Researcher: The target is a DH domain-containing protein from Alteromonadales, or possibly one domain of it. The site is a largely helical surface with an adjoining loop near the N-terminus.

The target sequence: MSEKIQWQPISMLPLLVQMVEEVHSSTQQQTLNLEKAKGNPFLFSACELIRTERAYQEQLGSLSLFQQQCERWLAEDIQPENEVMVMDTLERLLEMDIMTKTVLTQLKSFVGT

The starting binder, a nanobody: QVQLQESGGGLVQPGGSLRLSCAASGFTFSSYAMYWVRQAPEKGLEWVSTISADGGTTYYKDSVKGRFTVSRDNAKNTLYLQMNSLKPEDAAQYYCAKGGGFGGGAAKTFFDLAYRGQGTQVTVSS

This is the structural model for those sequences.
């Protein structure tokens, strides 16, 4: 995809919040699943590990786009309740960036076994 | 290869009803939350409703709560929006959209129209 990003109006904020929550939940579950699998070096195939690593690398880009969208909304004249929600979402996105990098580090622990 | 096709729009009088459908293919429909968004002329996109993957949880924009009901039939890969007590402010092109899950899918749904259909027009005459 080489097209320019179409930034969205503040009326789409509720959808962004819901999508961020979905990504947060799935990433948190992945962290837990990988921790439980620790010590089982043959549990995942090499192909599964590569596909999963690629997906979470792409997620870092997705989180960056959501962060940029939120920053653009804060630069607009938006209602105070939306400003609070956008700031809460930015905080969530920063947390998720760390969680996503943790998943990528966890995946490396299965490589070479 | 995600394909979404909206239908069921039309012309109604204020207070009338319409039922929108969204036929989905190219992905495991039952694994993803689904959304309805709309766009009125010369206005930006606006979120309307969300339904969880299993259909157990629904969310609505305040102005449509109590008038609209989102539902899904996972056996038929179809999403629905029952719209009652329609008002002129509800007139818009309505789109369904696939939830993104993790990774790049969420951003694609939110920013890129590739994960939504062509839309169906709802017109409420005065």
């Amino acid at each position: 995809m080489s097209e320019k990003i179409q930034w969205q109006p503040i009326s789409m904020l509720p959808l962004l919040v819901q999508m961020v929550e979905e990504v947060h939940s799935s990433t948190q579950q992945q962290t837990l699943n990988l921790e439980k699998a620790k010590g089982n070096p043959f549990l995942f195939s090499a192909c599964e590990l590569i596909r999963t690593e690629r997906a979470y690398q792409e997620q870092l880009g997705s989180l960056s786009l959501f962060q940029q969208q939120c920053e653009r909304w804060l630069a607009e004249d938006i209602q105070p309740e939306n400003e609070v929600m956008v700031m809460d979402t930015l905080e969530r996105l920063l947390e998720m960036d760390i969680m996503t990098k943790t998943v990528l580090t966890q995946l490396k622990s299965f490589v070479g076994t | 290869q995600v394909q979404l096709q909206e239908s069921g729009g039309g012309l109604v009088q204020p207070g009338g009803s319409l039922r929108l459908s969204c036929a989905a293919s190219g992905f495991t429909f039952s694994s993803y939350a689904m959304y309805w968004v709309r766009q009125a002329p010369e206005k930006g996109l606006e979120w309307v409703s969300t339904i969880s993957a299993d259909g157990g949880t629904t969310y609505y924009k305040d102005s449509v709560k109590g008038r609209f009901t989102v539902s899904r039939d996972n056996a038929k890969n179809t999403l629905y929006l029952q719209m009652n007590s329609l008002k002129p402010e509800d007139a818009a092109q309505y789109y369904c959209a696939k939830g993104g899950g993790f990774g790049g899918g969420a951003a694609k749904t939110f920013f890129d129209l590739a994960y939504r259909g062509q839309g169906t027009q709802v017109t409420v005459s005065s």

Modeller: Every structure and binding outcome here is computed, not measured. Numbering is sequential along each chain and follows no antibody scheme. Each trial makes substitutions in the incumbent, the best binder so far.

Researcher: In the binder's CDR3 loop, Gly104 grazes target Glu58, Gln59 and Ser62, while Phe110 nestles among target Gln8, Met12, Leu15, Leu16, Met19, Phe66 and Trp73. Do G104T and F110T leave the target bound more firmly?

Modeller: No, far less firmly, by prediction, and no reliable pose emerges. Small, polar threonine probably cannot fill the greasy pocket around Phe110, though either substitution could contribute.

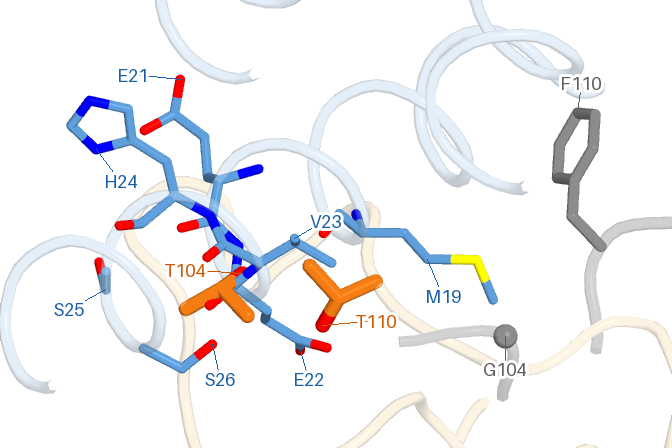
F110T and G104T laid onto the earlier design's pose, with old side chains gray, new ones orange, and target residues, including Met19, Glu22 and Val23, blue. The close-ups each come from a single predicted structure, whose polar contacts are dashed; the text goes by what most predictions agree on, which may be fewer bonds.

Researcher: Binder Ala106 touches target Phe66, as Phe110 does. Does A106G with F110I favour or disfavour binding?

Modeller: It strongly disfavours predicted binding, leaving the binder's placement uncertain. Isoleucine is hydrophobic but lacks a broad, flat ring, and glycine may loosen the loop.

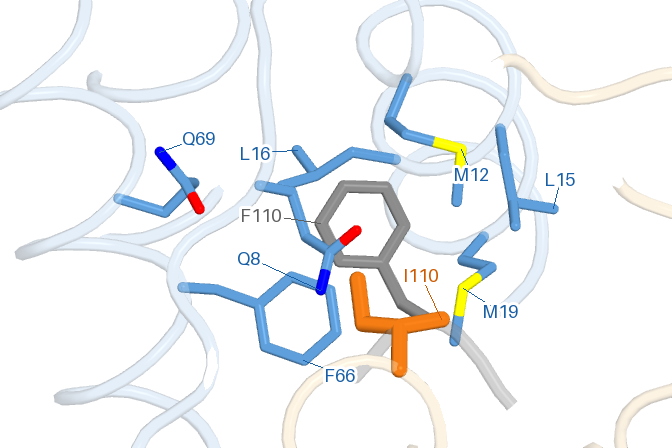
F110I beside target Met12, Leu15, Leu16, Met19 and Phe66.

Researcher: Binder Tyr35, in CDR1, rests on target Leu15 and Met19. Phe111, in CDR3, meets target Ile5, Trp7, Leu65, Phe66 and Gln69. Rate Y35H with F111Y as positive, negative or null for affinity.

Modeller: Negative, as modelled. His35 keeps Leu15 but loses Met19. Tyr111 hydrogen-bonds to Gln69 and reaches target Gln6 and Gln8, but leaves Leu65, while Phe110 loses Trp73. The added polar contact may not repay the lost hydrophobic packing.

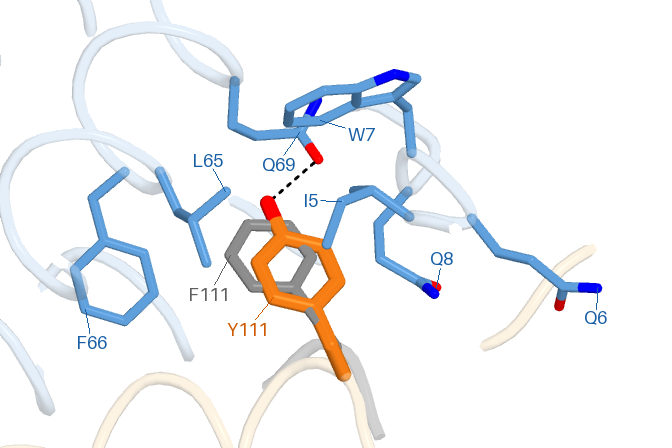
F111Y beside target Ile5, Trp7, Leu65, Phe66 and Gln69.

Researcher: F110L changes the pocket residue, and D112N changes a CDR3 aspartate with no steady target contact. True or false: this variant and the incumbent bind about equally?

Modeller: False; the variant is predicted to bind worse. Asn112 hydrogen-bonds to target Glu3, and backbone bonds form to target Gln6 and Gln8, though binder Ala107 loses its bond to target Ser62. Leu110 gives up Met12, Leu15 and Trp73, suggesting that extra hydrogen bonds cannot replace a filled pocket.

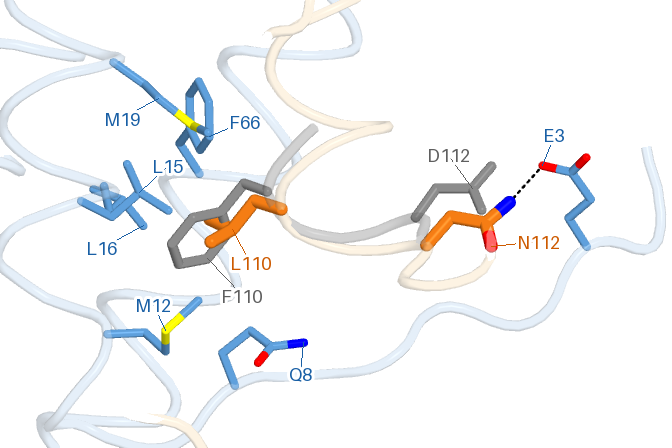
F110L and D112N with target Glu3, Gln8, Leu16, Met19 and Phe66.

Researcher: G104L and F110V revisit the grazing glycine and the pocket phenylalanine. Is the target held more firmly?

Modeller: No, the computed hold is much weaker, with no trustworthy pose. Valine is probably too short to span the pocket.

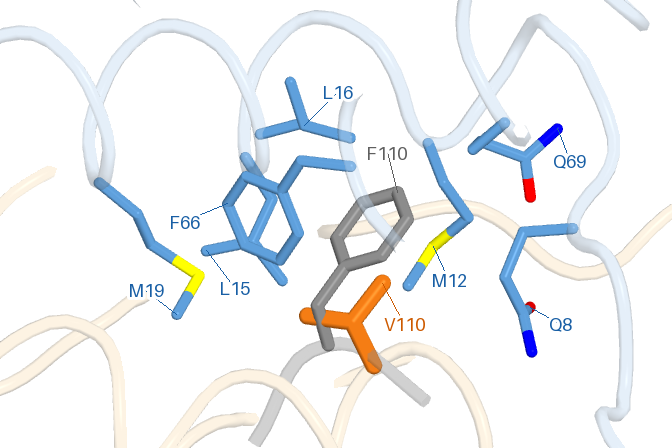
F110V beside target Met12, Leu15, Met19 and Phe66.

Researcher: Comment on G104L with F111T, which replaces the ring lying between target Trp7 and Leu65.

Modeller: It disfavours binding in the prediction, and the pose is unresolved. Threonine plausibly cannot bridge the target's loop and helix, but its effect is not separated from the leucine's.

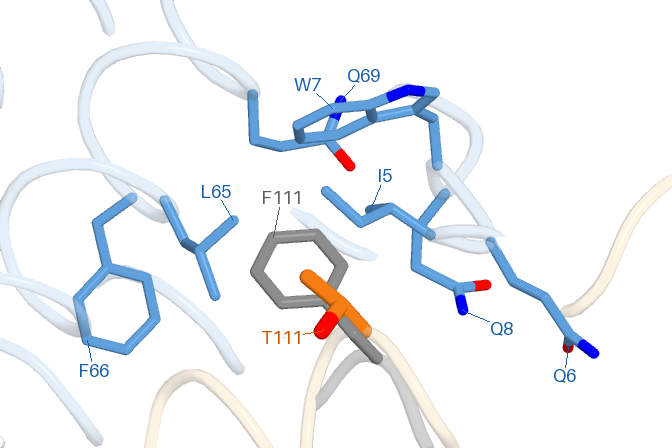
F111T beside target Ile5, Trp7, Leu65 and Phe66.

Researcher: Binder Thr109, in CDR3, leans on target Met19 alongside Phe110. How do you rate T109I with F110L?

Modeller: Strongly negative for expected affinity, with no dependable pose. Leucine again removes the ring. This pair fares worse than F110L with D112N, so the accompanying substitution seems to matter too.

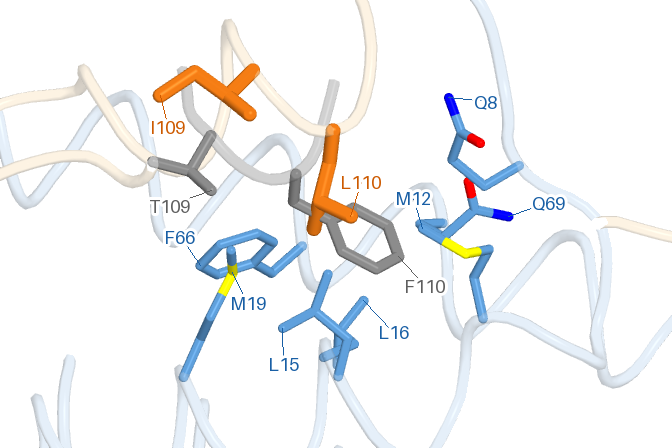
F110L and T109I with target Leu15, Leu16, Met19 and Phe66.

Researcher: F110I and F111I replace both rings that touch target Phe66. Claim: binding stays about equal. True or false?

Modeller: False; modelled binding is far worse, and no clear arrangement emerges. Hydrophobicity alone appears insufficient without the rings' size and shape.

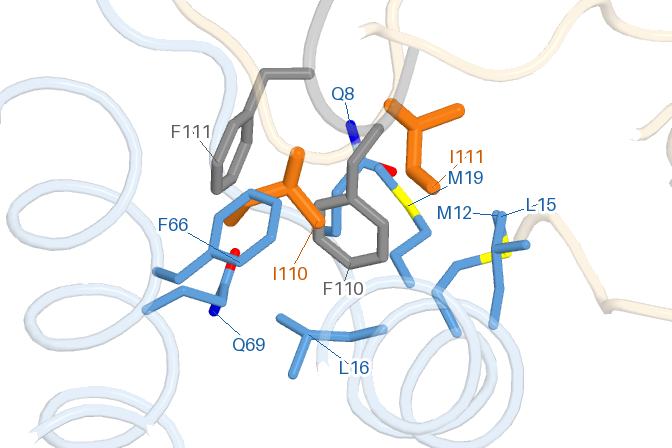
F110I and F111I with target Gln8, Met12, Phe66 and Gln69.

Researcher: Binder Ala107, in CDR3, sits against target Ser62 and hydrogen-bonds to it through the backbone. I'm curious whether A107P, with F110L in the pocket, tightens binding.

Modeller: No, it is predicted to loosen greatly, without a convincing pose. Proline restricts the backbone and removes its amide hydrogen, which may compound the loss of the ring.

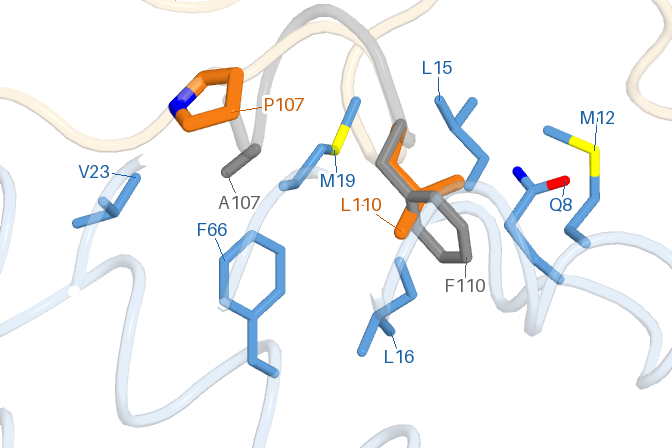
F110L and A107P with target Leu16, Met19, Val23 and Phe66.

Researcher: Y35V alters the tyrosine on target Leu15 and Met19, and A106I the alanine on target Phe66. Favourable or unfavourable?

Modeller: Very unfavourable, as computed, and the binder cannot be placed reliably. Valine may fall short of the helix, or isoleucine may crowd the loop. Keeping Phe110 and Phe111 is apparently not enough.

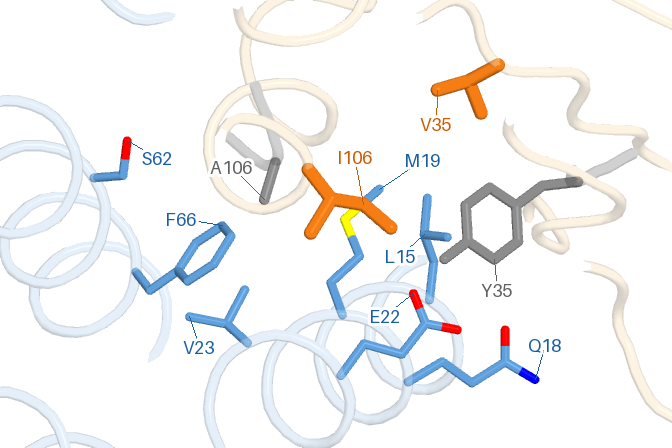
A106I and Y35V with target Leu15, Met19, Ser62 and Phe66.

Researcher: Binder Gly103, in CDR3, makes a backbone hydrogen bond to target Gln59. Rate G103F together with the pocket substitution F110I.

Modeller: Negative for predicted affinity, with a pose too uncertain to read contacts from. A ring added elsewhere in the loop does not seem to replace the one at 110.

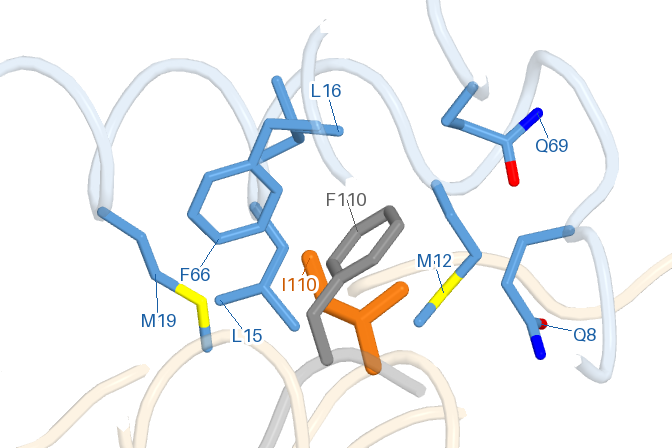
F110I beside target Gln8, Leu15, Met19 and Phe66.

Researcher: A107L changes the alanine on target Ser62, and F111L the ring reaching target Ile5 and Trp7. True or false: the variant matches the incumbent?

Modeller: False; it is expected to bind worse. Leu107 finds target Met19, Val20, Val23, Leu63 and Phe66 but loses Ser62, and Leu111 retains only target Leu65 and Phe66. Binder Phe102, Gly103 and Ala106 also lose contacts, so the bulk at 107 may displace the loop.

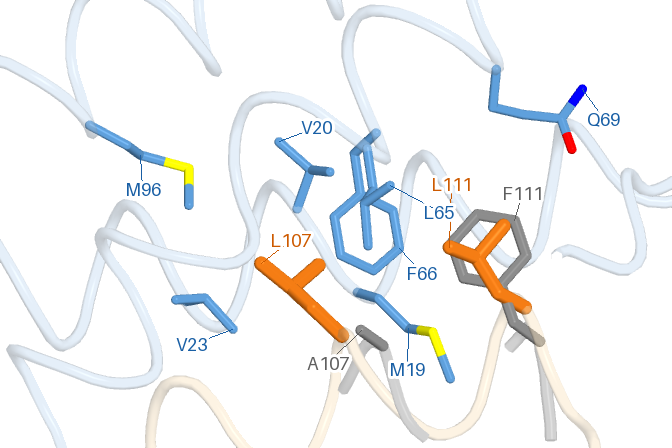
F111L and A107L with target Met19, Val23, Leu65 and Phe66.

Researcher: Y35F and F110T alter the binder rings that share target Leu15 and Met19. Is the grip firmer?

Modeller: No, far weaker in the prediction, with no credible pose. Y35F removes only a hydroxyl, so threonine in the pocket is the likelier cause.

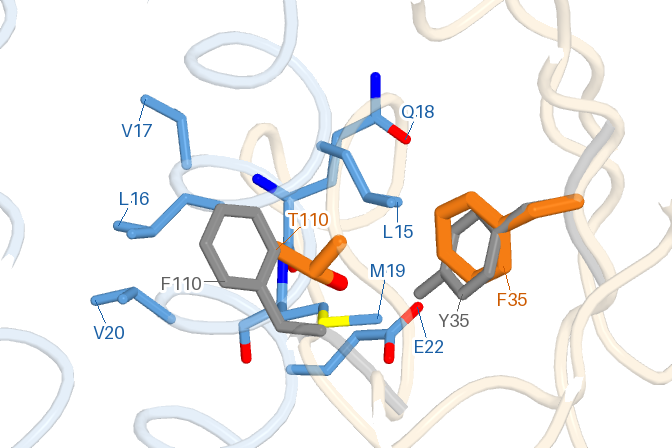
F110T and Y35F laid onto the earlier design's pose, with target Leu15, Leu16, Gln18 and Met19.

Researcher: Binder Ala33, in CDR1, just brushes target Glu22, and Thr109 lies on target Met19. Does A33R with T109V favour or disfavour binding?

Modeller: It favours predicted binding, and this variant becomes the incumbent. Arg33 forms a salt bridge with Glu22, while Val109 stays on Met19 with a methyl replacing the hydroxyl. Backbone bonds appear from binder Gly104 to target Ser62 and from Phe110 to target Gln8, as Gly103 loses its bond to Gln59. Charge pairing and a better hydrophobic match could both help.

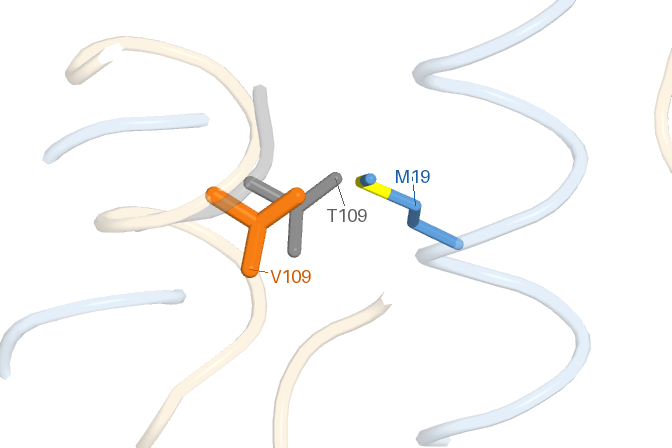
T109V beside target Met19.

Researcher: Binder Ala107 now touches target Leu65 and Phe66 as well as bonding to Ser62, while nearby Gly105 has no steady contact. Rate G105S with A107P.

Modeller: Strongly negative, as modelled. Ser105 finds no lasting partner. Pro107 still touches Ser62 and Phe66 but loses Leu65 and the hydrogen bond, and Phe110 loses its bond to Gln8. Proline's missing amide hydrogen and rigid ring are plausible causes.

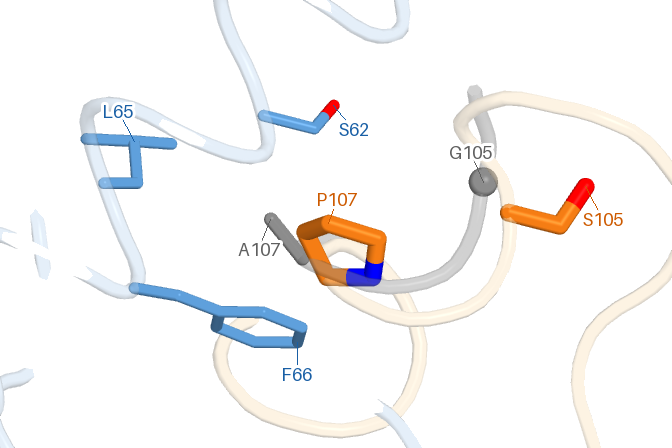
A107P and G105S with target Ser62, Leu65 and Phe66.

Researcher: F102W enlarges a CDR3 ring resting on target Tyr56, and A107N replaces that alanine on Ser62. Claim: they leave binding about equal.

Modeller: False; computed binding is far worse, with no settled pose. Asparagine may be too large and polar for the alanine's niche, though tryptophan could also interfere.

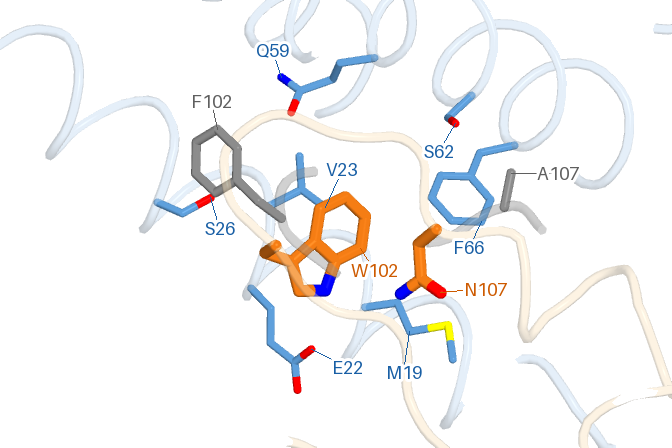
A107N and F102W with target Met19, Gln59, Ser62 and Phe66.

Researcher: Binder Gly100 and Ala114, toward opposite ends of CDR3, make no steady target contact. Do G100A and A114P leave the target bound more firmly?

Modeller: Yes, more firmly, by prediction, and both carry forward. Neither new residue steadily touches the target, but binder Leu113 gains a backbone hydrogen bond to target Gln8. Both substitutions restrict backbone freedom, so they may hold the loop in its binding shape.

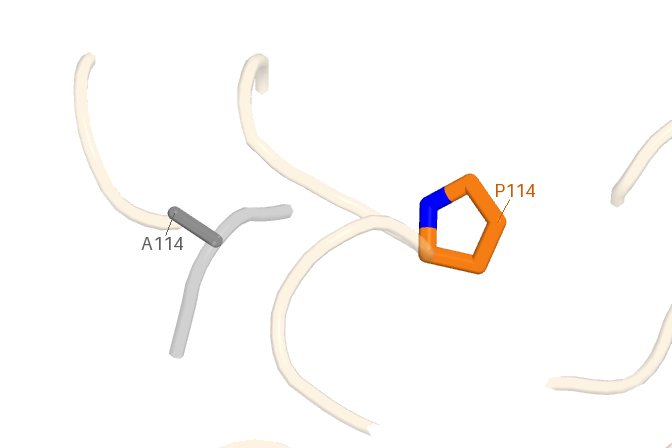
A114P with the old binder laid onto the new pose and no target residue close enough to draw.

Researcher: Binder Gly103 now skims target Val23, Gln59 and Ser62, and Ala107 keeps its niche by Ser62, Leu65 and Phe66. Comment on G103K with A107L.

Modeller: It heavily disfavours modelled binding. Lys103 only brushes target Ala55. Leu107 adds target Met19, Val23 and Leu63, and binder Tyr59 reaches target Gln18 and Glu22. However, the backbone bonds to Ser62 vanish, Ala106 leaves Phe66, and binder Val37 leaves target Met12. The larger side chains probably shift the binder's seating.

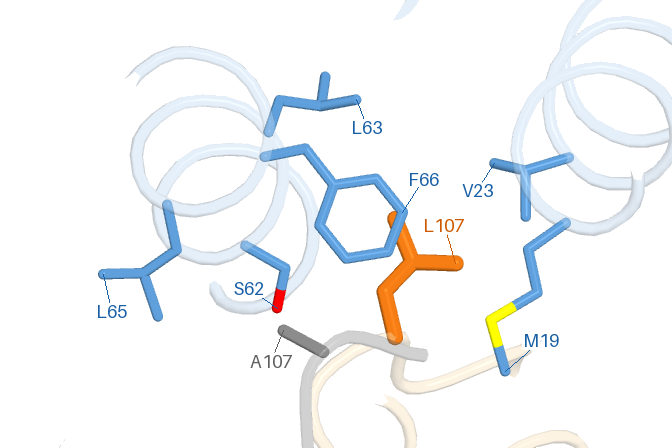
A107L beside target Met19, Val23, Ser62, Leu63 and Phe66.

Researcher: Binder Arg33 pairs with target Glu22, and Gly105 lightly touches target Ser62. Is R33F with G105K positive, negative or null?

Modeller: Negative for expected affinity. Phe33 lies against Glu22 but cannot form a salt bridge, and Lys105 merely grazes target Glu58 and Ser62. Losing the charge pair probably outweighs new packing of binder Thr50 and Tyr59 against target Gln18.

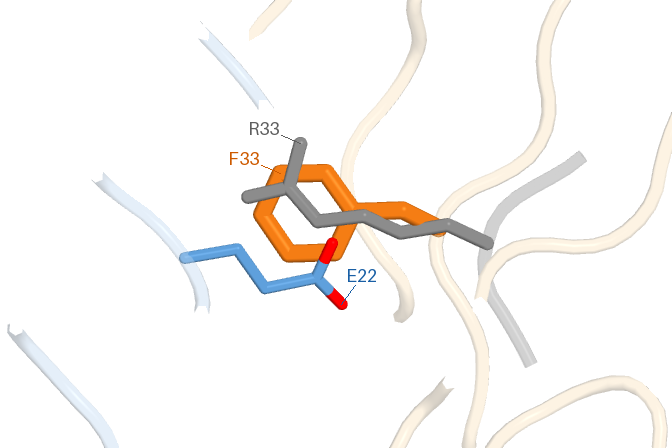
R33F beside target Glu22.

Researcher: Which design is best overall?

Modeller: The one carrying A33R, G100A, T109V and A114P. It is predicted to bind far better than the start, with a confidently modelled interface.

Its sequence: QVQLQESGGGLVQPGGSLRLSCAASGFTFSSYRMYWVRQAPEKGLEWVSTISADGGTTYYKDSVKGRFTVSRDNAKNTLYLQMNSLKPEDAAQYYCAKGAGFGGGAAKVFFDLPYRGQGTQVTVSS

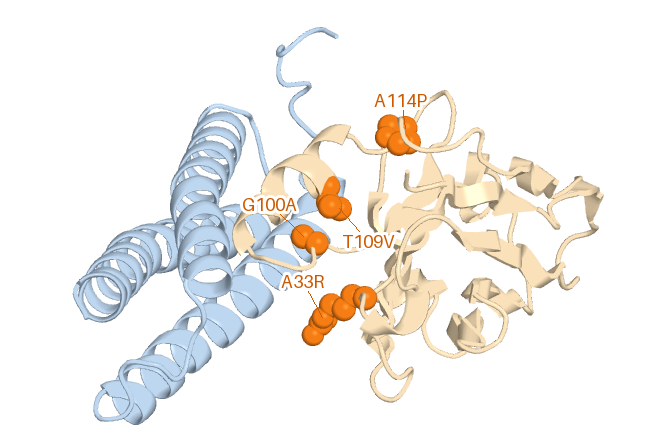
The final complex, with the target pale blue, the binder pale orange and side chains that differ from the start as orange spheres.

Researcher: What does this target want from a binder?

Modeller: The predictions favour an aromatic core, with Phe110 in the pocket lined by target Met12, Leu15, Leu16, Met19, Phe66 and Trp73, and Phe111 bridging target Ile5 and Trp7 to Leu65. Binder Tyr35 covers Leu15 and Met19. Framework Val37, Leu45 and Trp47 add packing around target Met12 and Leu15, though no trial varies them.

Around that core, they favour small residues from binder 103 to 107, letting the backbone bond to target Ser62. They also favour a positive charge at 33 facing target Glu22, valine at 109 against Met19, and alanine at 100 with proline at 114, which may stiffen CDR3. Substitutions come in pairs throughout, so individual credit remains an inference. The predictions argue against aliphatic or polar replacements for the core phenylalanines, bulk or proline at 107, and trading away core packing for peripheral contacts.